Target, a YlxR domain-containing protein from Micrococcaceae: MVPVRTCIGCRREVAQDKAIRLALTAAQNAEPAPPLVVWDTDRALPGRGAWLHRQRECLETALKRKAFNRAFRRTVDPRTLELHDIIGTDG

Starting binder, a nanobody numbered sequentially along its chain: EVQLLESGGGEVQPGGSLRLSCAASGSSISNSVMSWYRQAPGKQREWVSTIYRNGSTRYAESVKGRFTISRDNAKNTLYLQMSSLRAEDTAVYYCARLPIIYGPGTRYYIYWGQGTLVTVKP

Structure prediction before any mutation:
């Protein structure tokens, strides 16, 4: 059975294989201000994750409601995220 | 492979101006999140500025109002226009391509250039 997650955009359940994981970048000898939010398609990055439907509406809602800071429990920078990055990825 | 080559560093008087360039190959700058970092002798590398794919920008507080990040997509080149330079701006400046996706079979890390030295004379 595939794990079920909560989408941070629409706040509804989503099967893990129909969602994409979001994670924070690790620092690499630098101190950027808030850490960047990145698409973690491999589910390989350590630390707290968040999950999102692969849909424009869910990403836009998460950005509008500043859902990323809440999900990661800290100030984060989600401006790296564009839907085009994951269109065509069905994993 | 992504390669980044900085140029334009040199010596400048306090209050002066300088424009750094970062020529990119192996990846389109317009599809990338690009940053400038700097490292003064004996200090940790610090973030300076980022330009996102949609053209929006961010700056460290220490450089706001004095530095402008920009890009020329046709030349695949990132720029940092520096003005009102101070002695504390002396550092090796690096351009970087930031990761946006981590996925199978792809290595996503920050790609660093080799650096260009900026010296603001006392």
């Amino acid at each position: 059975m595939v794990p079920v997650r909560t989408c941070i955009g629409c706040r509804r359940e989503v099967a893990q294989d129909k969602a994409i994981r979001l994670a924070l970048t690790a620092a690499q000898n630098a101190e950027p201000a808030p850490p960047l939010v990145v698409w973690d398609t491999d589910r390989a990055l350590p630390g707290r994750g968040a999950w999102l439907h692969r849909q424009r509406e869910c990403l836009e809602t998460a950005l509008k409601r500043k859902a990323f800071n809440r999900a990661f429990r800290r100030t984060v920078d989600p401006r790296t995220l564009e839907l085009h990055d994951i269109i065509g990825t069905d994993g | 492979e992504v390669q980044l080559l900085e140029s334009g560093g040199g010596e400048v008087q306090p209050g002066g101006s300088l424009r750094l360039s970062c020529a990119a190959s192996g990846s389109s700058i317009s599809n990338s999140v690009m940053s400038w970092y700097r490292q003064a002798p004996g200090k940790q590398r610090e973030w300076v500025s980022t330009i996102y794919r949609n053209g929006s920008t961010r700056y460290a507080e220490s450089v706001k109002g004095r530095f402008t990040i920009s890009r020329d997509n046709a030349k695949n080149t990132l720029y940092l226009q520096m003005s009102s330079l101070r002695a504390e701006d002396t550092a090796v400046y690096y351009c970087a391509r930031l990761p946006i996706i981590y996925g199978p079979g792809t290595r996503y890390y920050i790609y660093w250039g080799q650096g260009t030295l900026v010296t603001v004379k006392p």

All structures and effects on binding described here are computed predictions, not measurements.

Problem: With the starting binder as the template, what is the likely effect of Val33→Leu and Gly103→Ser?

Solution: Likely a large loss in binding. In the template, Val33 of CDR1 rests against target Thr80, and Gly103 of CDR3 grazes target Thr41 and Asp42. The variant cannot be placed reliably on the target. Both mutations add bulk, so crowding is a possible cause. The template, always the best design so far, stays unchanged.

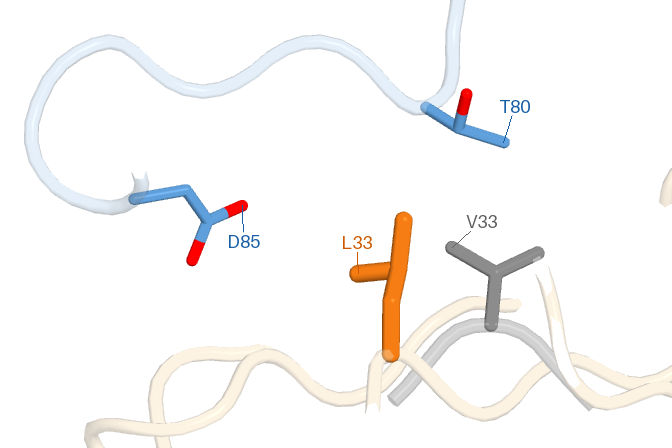
Val33→Leu, with the old side chain in gray, the new one in orange, and target Thr80 and Asp85 in blue. The close-ups each come from a single predicted structure, whose polar contacts are dashed; only those that persist from model to model count as bonds in the text.

Problem: Do Ile101→Asp and Pro104→Arg, both in CDR3, strengthen or weaken the complex?

Solution: They are predicted to weaken it. Ile101 lies against target Trp39, Thr41 and Asp85, and Pro104 against target Asp42. The variant's contacts are uncertain, but aspartate would bring a negative charge near target Asp85, and losing proline may loosen the loop.

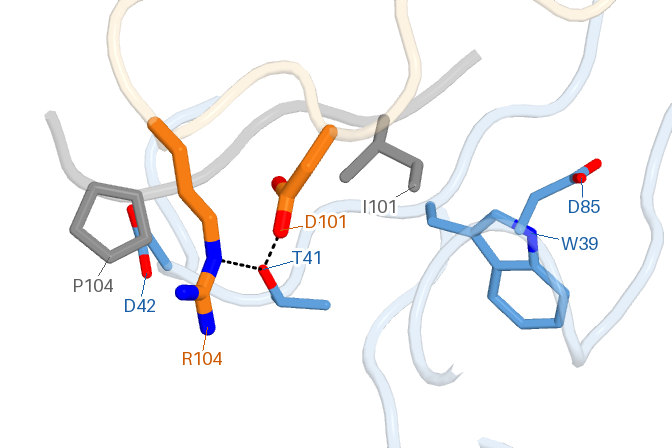
Ile101→Asp and Pro104→Arg beside target Trp39, Thr41, Asp42 and Asp85.

Problem: Does the variant with Tyr52→Glu and Tyr102→Phe bind more tightly than the template?

Solution: No, it is expected to bind far less tightly. Tyr52 in CDR2 hydrogen-bonds to target Asp77 and leans on target Arg79 and Thr80. Tyr102 in CDR3 touches target Val38 and Leu45 and makes backbone hydrogen bonds with target Trp39, Thr41 and Asp42. No dependable arrangement emerges for the variant. Phenylalanine could keep those backbone bonds, so suspicion falls more on glutamate, which replaces a ring with an acid beside target Asp77.

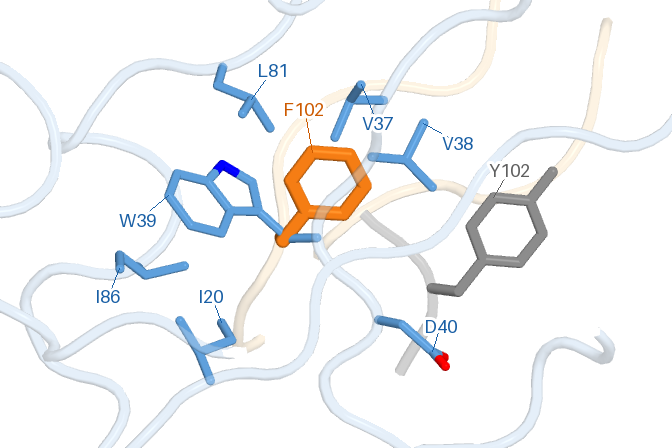
Tyr102→Phe overlaid on the template's pose, near target Val38, Trp39 and Asp40.

Problem: What do Arg53→Ser and Ile100→Val do to the binder's affinity?

Solution: They sharply lower the predicted affinity. Arg53 in CDR2 forms salt bridges with target Glu82 and Asp85 and hydrogen-bonds to the backbone of target Thr80. Ile100 in CDR3 pairs its backbone with that of target Trp39. The variant's placement is unresolved, but a short, neutral serine cannot replace the salt bridges, which plausibly contributes.

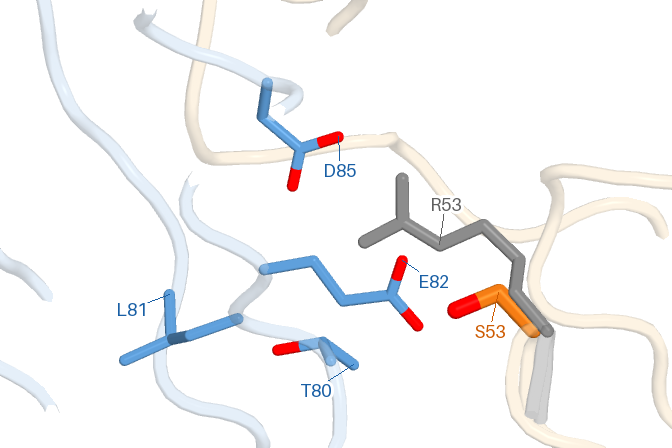
Arg53→Ser overlaid on the template's pose, with target Thr80, Glu82 and Asp85.

Problem: Is it true that Tyr52→Thr and Thr57→Ile, both in CDR2, would leave binding unaffected?

Solution: No, modelled binding drops steeply, and the variant finds no convincing fit. Thr57 only brushes target Arg79, whereas Tyr52 engages target Asp77, Arg79 and Thr80. Both an acidic and a neutral replacement for Tyr52 now accompany large losses, suggesting that the ring's reach and surface matter, although neither is tested alone.

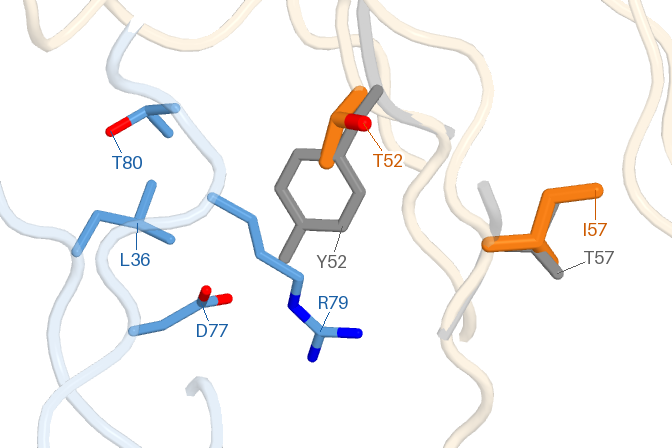
Tyr52→Thr and Thr57→Ile overlaid on the template's pose, with target Asp77, Arg79 and Thr80.

Problem: Can Arg58→Tyr and Tyr102→His be regarded as beneficial for engaging the target?

Solution: No, the pair is predicted to be detrimental. Arg58 in CDR2 forms a salt bridge with target Asp77 while sitting close to the like-charged target Arg79. Tyrosine would remove both the attraction and the repulsion, and histidine would offer target Val38 and Leu45 a smaller, more polar ring. These remain inferences, as the variant's position is uncertain.

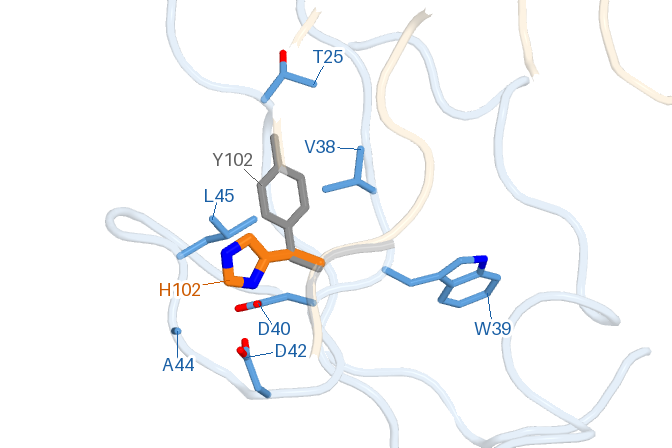
Tyr102→His among target Val38, Trp39, Asp42 and Leu45.

Problem: What is the likely effect of Leu98→Ile and Ile110→Gln in CDR3?

Solution: Likely a gain in binding. Leu98 sits against target Leu36, which Ile98 only skims, and Ile110's contact with target Gln28 gives way to a light touch of Gln110 on target Ala27. Elsewhere, binder Ile100 gains contact with target Thr80, while framework Trp47 leaves target Pro32. These contacts do not clearly explain the gain. The variant becomes the template.

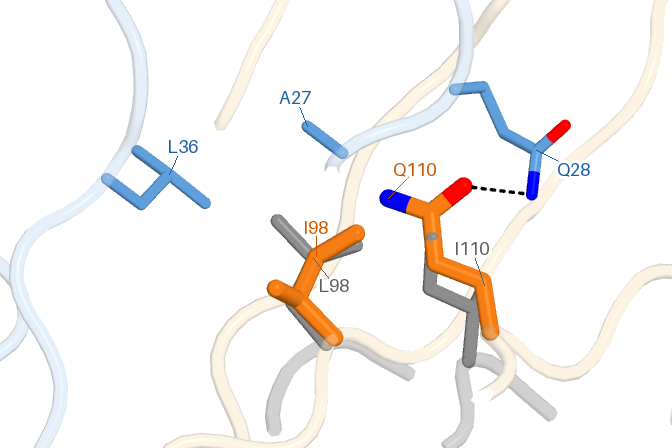
Leu98→Ile and Ile110→Gln with target Ala27, Gln28 and Leu36.

Problem: Do Ser28→Ala and Pro104→Ser strengthen or weaken the complex?

Solution: They do neither, by prediction. Binder position 28, in CDR1, has no lasting contact with the target as either residue. Ser104 trades proline's packing against target Asp42 for backbone hydrogen bonds to target Thr41 and Asp42, perhaps an even exchange. Neither mutation is kept.

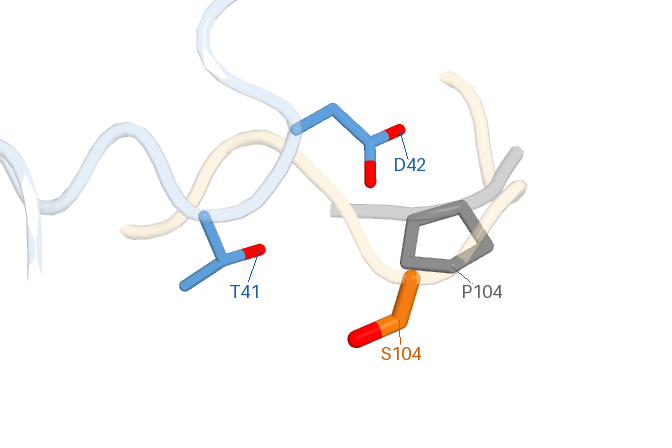
Pro104→Ser beside target Thr41 and Asp42.

Problem: Does the variant with Ile101→Met and Tyr102→Lys bind more tightly than the template?

Solution: Yes, it is predicted to bind more tightly. Met101 rests on target Trp39, as isoleucine does. Lys102 keeps tyrosine's backbone bonds and its contact with target Leu45, swaps target Val38 for Ala44, and adds a salt bridge to target Asp42, which may help. Binder Tyr37 and Tyr108 also gain hydrogen bonds, to the target's Gln28 backbone and Thr25 respectively. Both mutations enter the template.

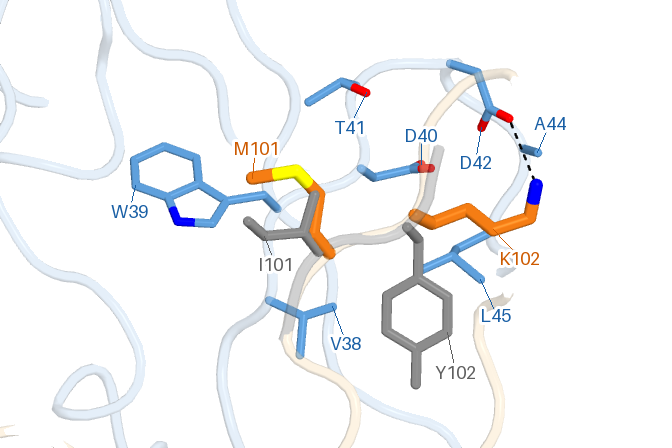
Ile101→Met and Tyr102→Lys with target Trp39, Asp42, Ala44 and Leu45.

Problem: What do Met101→Ile and Pro104→Ser do to affinity?

Solution: They lower the computed affinity. Either residue at binder position 101 touches target Trp39. Ser104 makes a backbone hydrogen bond to target Asp42, which proline only grazes, while binder Gln110 loses its bond to the backbone of target Gln28. Because Pro104→Ser appears in an earlier neutral variant, the flexible methionine may be the better fit here, though its contacts do not show why.

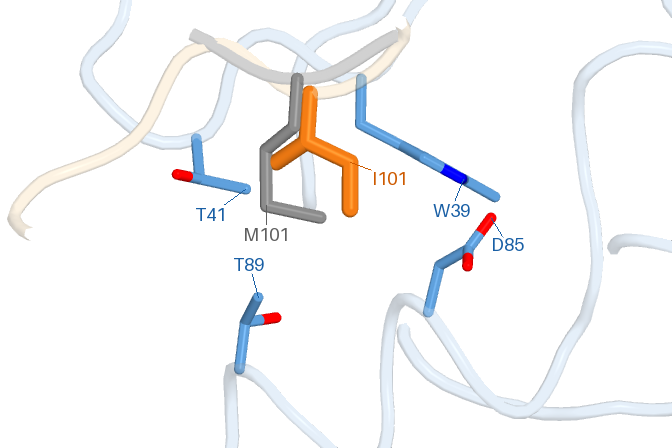
Met101→Ile near target Trp39, Thr41, Asp85 and Thr89.

Problem: Is it true that Arg53→Ile and Gln110→Ile would leave binding unaffected?

Solution: No, binding is expected to fall greatly, and no trustworthy complex emerges. Isoleucine's nonpolar side chain can reproduce neither Arg53's salt bridges to target Glu82 and Asp85 nor Gln110's hydrogen bond to the backbone of target Gln28. The starting binder docks with Ile110, so losing arginine seems the more serious change.

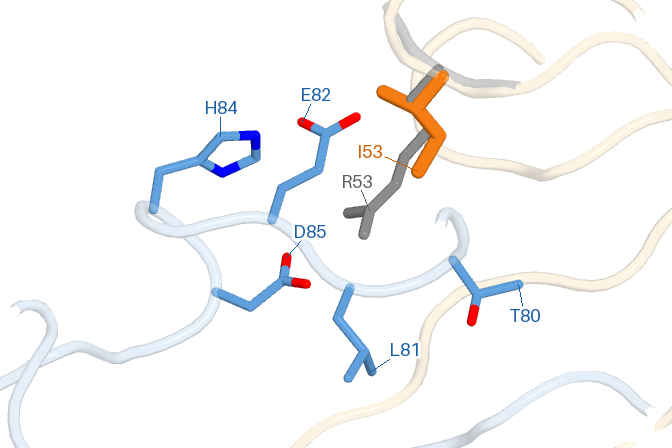
Arg53→Ile overlaid on the template's pose, with target Thr80, Glu82 and Asp85.

Problem: Can Lys102→Gln and Gly103→His be regarded as beneficial?

Solution: No, they are predicted to be strongly detrimental. Gln102 retains the backbone bonds and touches target Asp40, but gives up the salt bridge to target Asp42 and the packing against target Ala44 and Leu45. His103 adds hydrogen bonds to target Thr41, which glycine scarcely reaches, yet binder Tyr37 and Gln110 both lose theirs to target Gln28. The new bonds apparently cannot offset these losses.

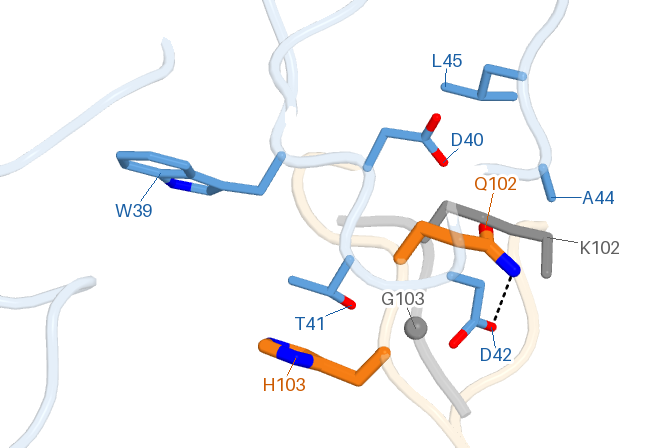
Lys102→Gln and Gly103→His with target Asp40, Thr41, Asp42 and Leu45.

Problem: What is the likely effect of Lys102→Gln combined with Tyr108→Gly?

Solution: Likely a large loss in binding. Gln102 again lacks the salt bridge to target Asp42, and here loses the backbone bond to it too. Tyr108 in CDR3 hydrogen-bonds to target Thr25 and covers target Val38 and Leu45, whereas glycine makes no stable contact. Both the missing charge and the uncovered hydrophobic patch may contribute.

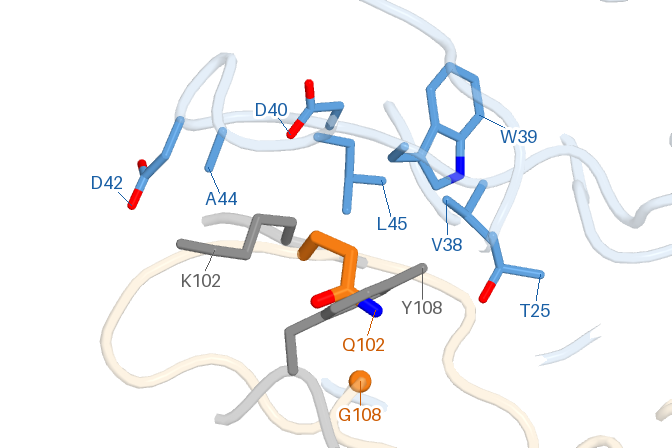
Lys102→Gln and Tyr108→Gly with target Thr25, Val38, Asp42 and Leu45.

Problem: Do Pro99→Glu and Lys102→Tyr strengthen or weaken the complex?

Solution: They strengthen the modelled complex, and the binder shifts on the target. Pro99 in CDR3 lightly touches target Ala27 and Val38, while Glu99 has no steady partner there. Tyr102 leaves lysine's site by target Asp42 to lie against target Trp39 and Asp85, hydrogen-bonding to the tryptophan's backbone. Binder Val33 gains contact with target Leu36, and binder Arg53 adds a bond to target Thr80 while leaving target Glu82. Removing proline may let the loop settle differently, although that mutation is not isolated. This variant becomes the template.

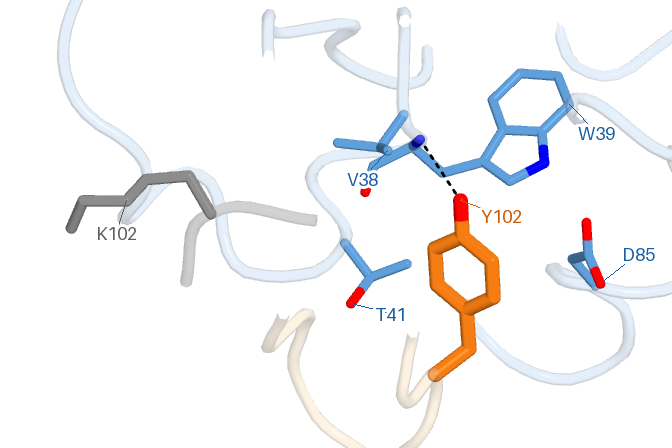
Lys102→Tyr, with the old binder overlaid on the new pose, near target Trp39, Thr41 and Asp85.

Problem: Does the variant with Arg53→Ser and Ile98→Ala bind more tightly than the template?

Solution: No, its predicted binding is far weaker. In the shifted template, Arg53 holds target Thr80 through hydrogen bonds and target Asp85 through a salt bridge, while Ile98 meets target Leu36. The variant cannot be positioned with confidence, and both shortened side chains probably fall short of those partners.

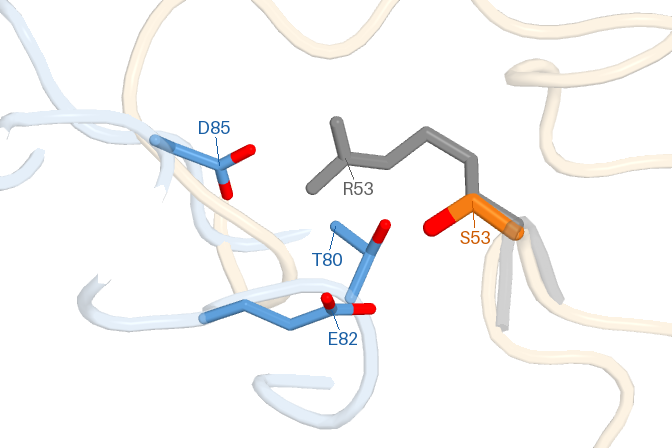
Arg53→Ser overlaid on the template's pose, beside target Thr80, Glu82 and Asp85.

Problem: What do Val33→Leu and Thr106→Asn do to affinity?

Solution: They greatly lower the expected affinity. Leu33 keeps valine's contact with target Leu36 but loses target Thr80. Thr106 in CDR3 nestles against target Trp39 and Leu45 and hydrogen-bonds to the backbones of target Trp39 and Thr41. Asn106 bonds to target Thr41 and Asp42 but lacks that packing, and binder Gly105 and Tyr108 each lose a hydrogen bond. Compact, beta-branched side chains may fit both sites better.

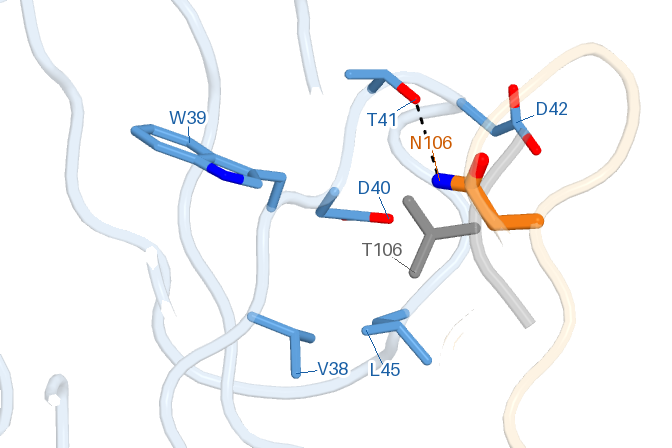
Thr106→Asn with target Trp39, Thr41, Asp42 and Leu45.

Problem: Is it true that Tyr102→Val and Tyr108→Trp would leave binding unaffected?

Solution: No, computed binding drops a great deal. Val102 still touches target Trp39 and Asp85, and Trp108 still covers target Thr25 and Leu45. However, the tyrosines' hydrogen bonds to the backbones of target Trp39 and Ala26 disappear, and binder Gly105 and Thr106 lose bonds to target Thr41. Binder Ile100 gains contacts with target Val38 and Thr80, but packing seems a poor substitute for this polar network.

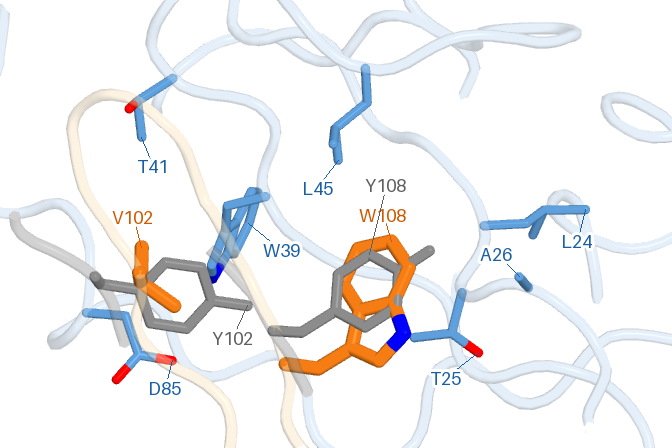
Tyr102→Val and Tyr108→Trp with target Thr25, Ala26, Trp39, Leu45 and Asp85.

The best design overall carries Leu98→Ile, Pro99→Glu, Ile101→Met and Ile110→Gln, with position 102 back at tyrosine. Its interface is modelled with confidence, and it is predicted to bind far better than the starting binder.

Its sequence: EVQLLESGGGEVQPGGSLRLSCAASGSSISNSVMSWYRQAPGKQREWVSTIYRNGSTRYAESVKGRFTISRDNAKNTLYLQMSSLRAEDTAVYYCARIEIMYGPGTRYYQYWGQGTLVTVKP

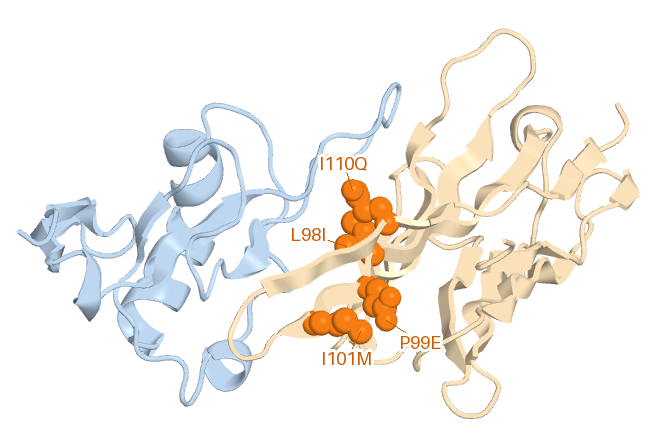
The final complex, with the target in pale blue, the binder in pale orange, and side chains that differ from the start as orange spheres.

The predictions favor a binder that holds the target's stretch from Asp77 to Asp85 with CDR2. This calls for an aromatic, hydrogen-bonding tyrosine at binder position 52 and a long, positive arginine at 53. Beside target Leu36, they favor modest hydrophobic side chains, namely binder Val33 and Ile98.

In CDR3, they favor residues that combine packing with hydrogen bonds to the target's backbone: Tyr102 at target Trp39, Thr106 at target Trp39 and Thr41, and Tyr108 and Gln110 at target Ala26. Binder position 102 depends on context, with lysine reaching target Asp42 in one pose and tyrosine lying against target Trp39 in the other. Binder Glu99 and Met101 belong to the best design but have no clear contact role in it.

The predictions disfavor variants that remove the binder's charge at 53, strip the ring from 52 or 108, enlarge Val33 or Gly103, or trade CDR3 hydrogen bonds for packing alone. Since every variant changes two residues, each preference at a single position remains an inference.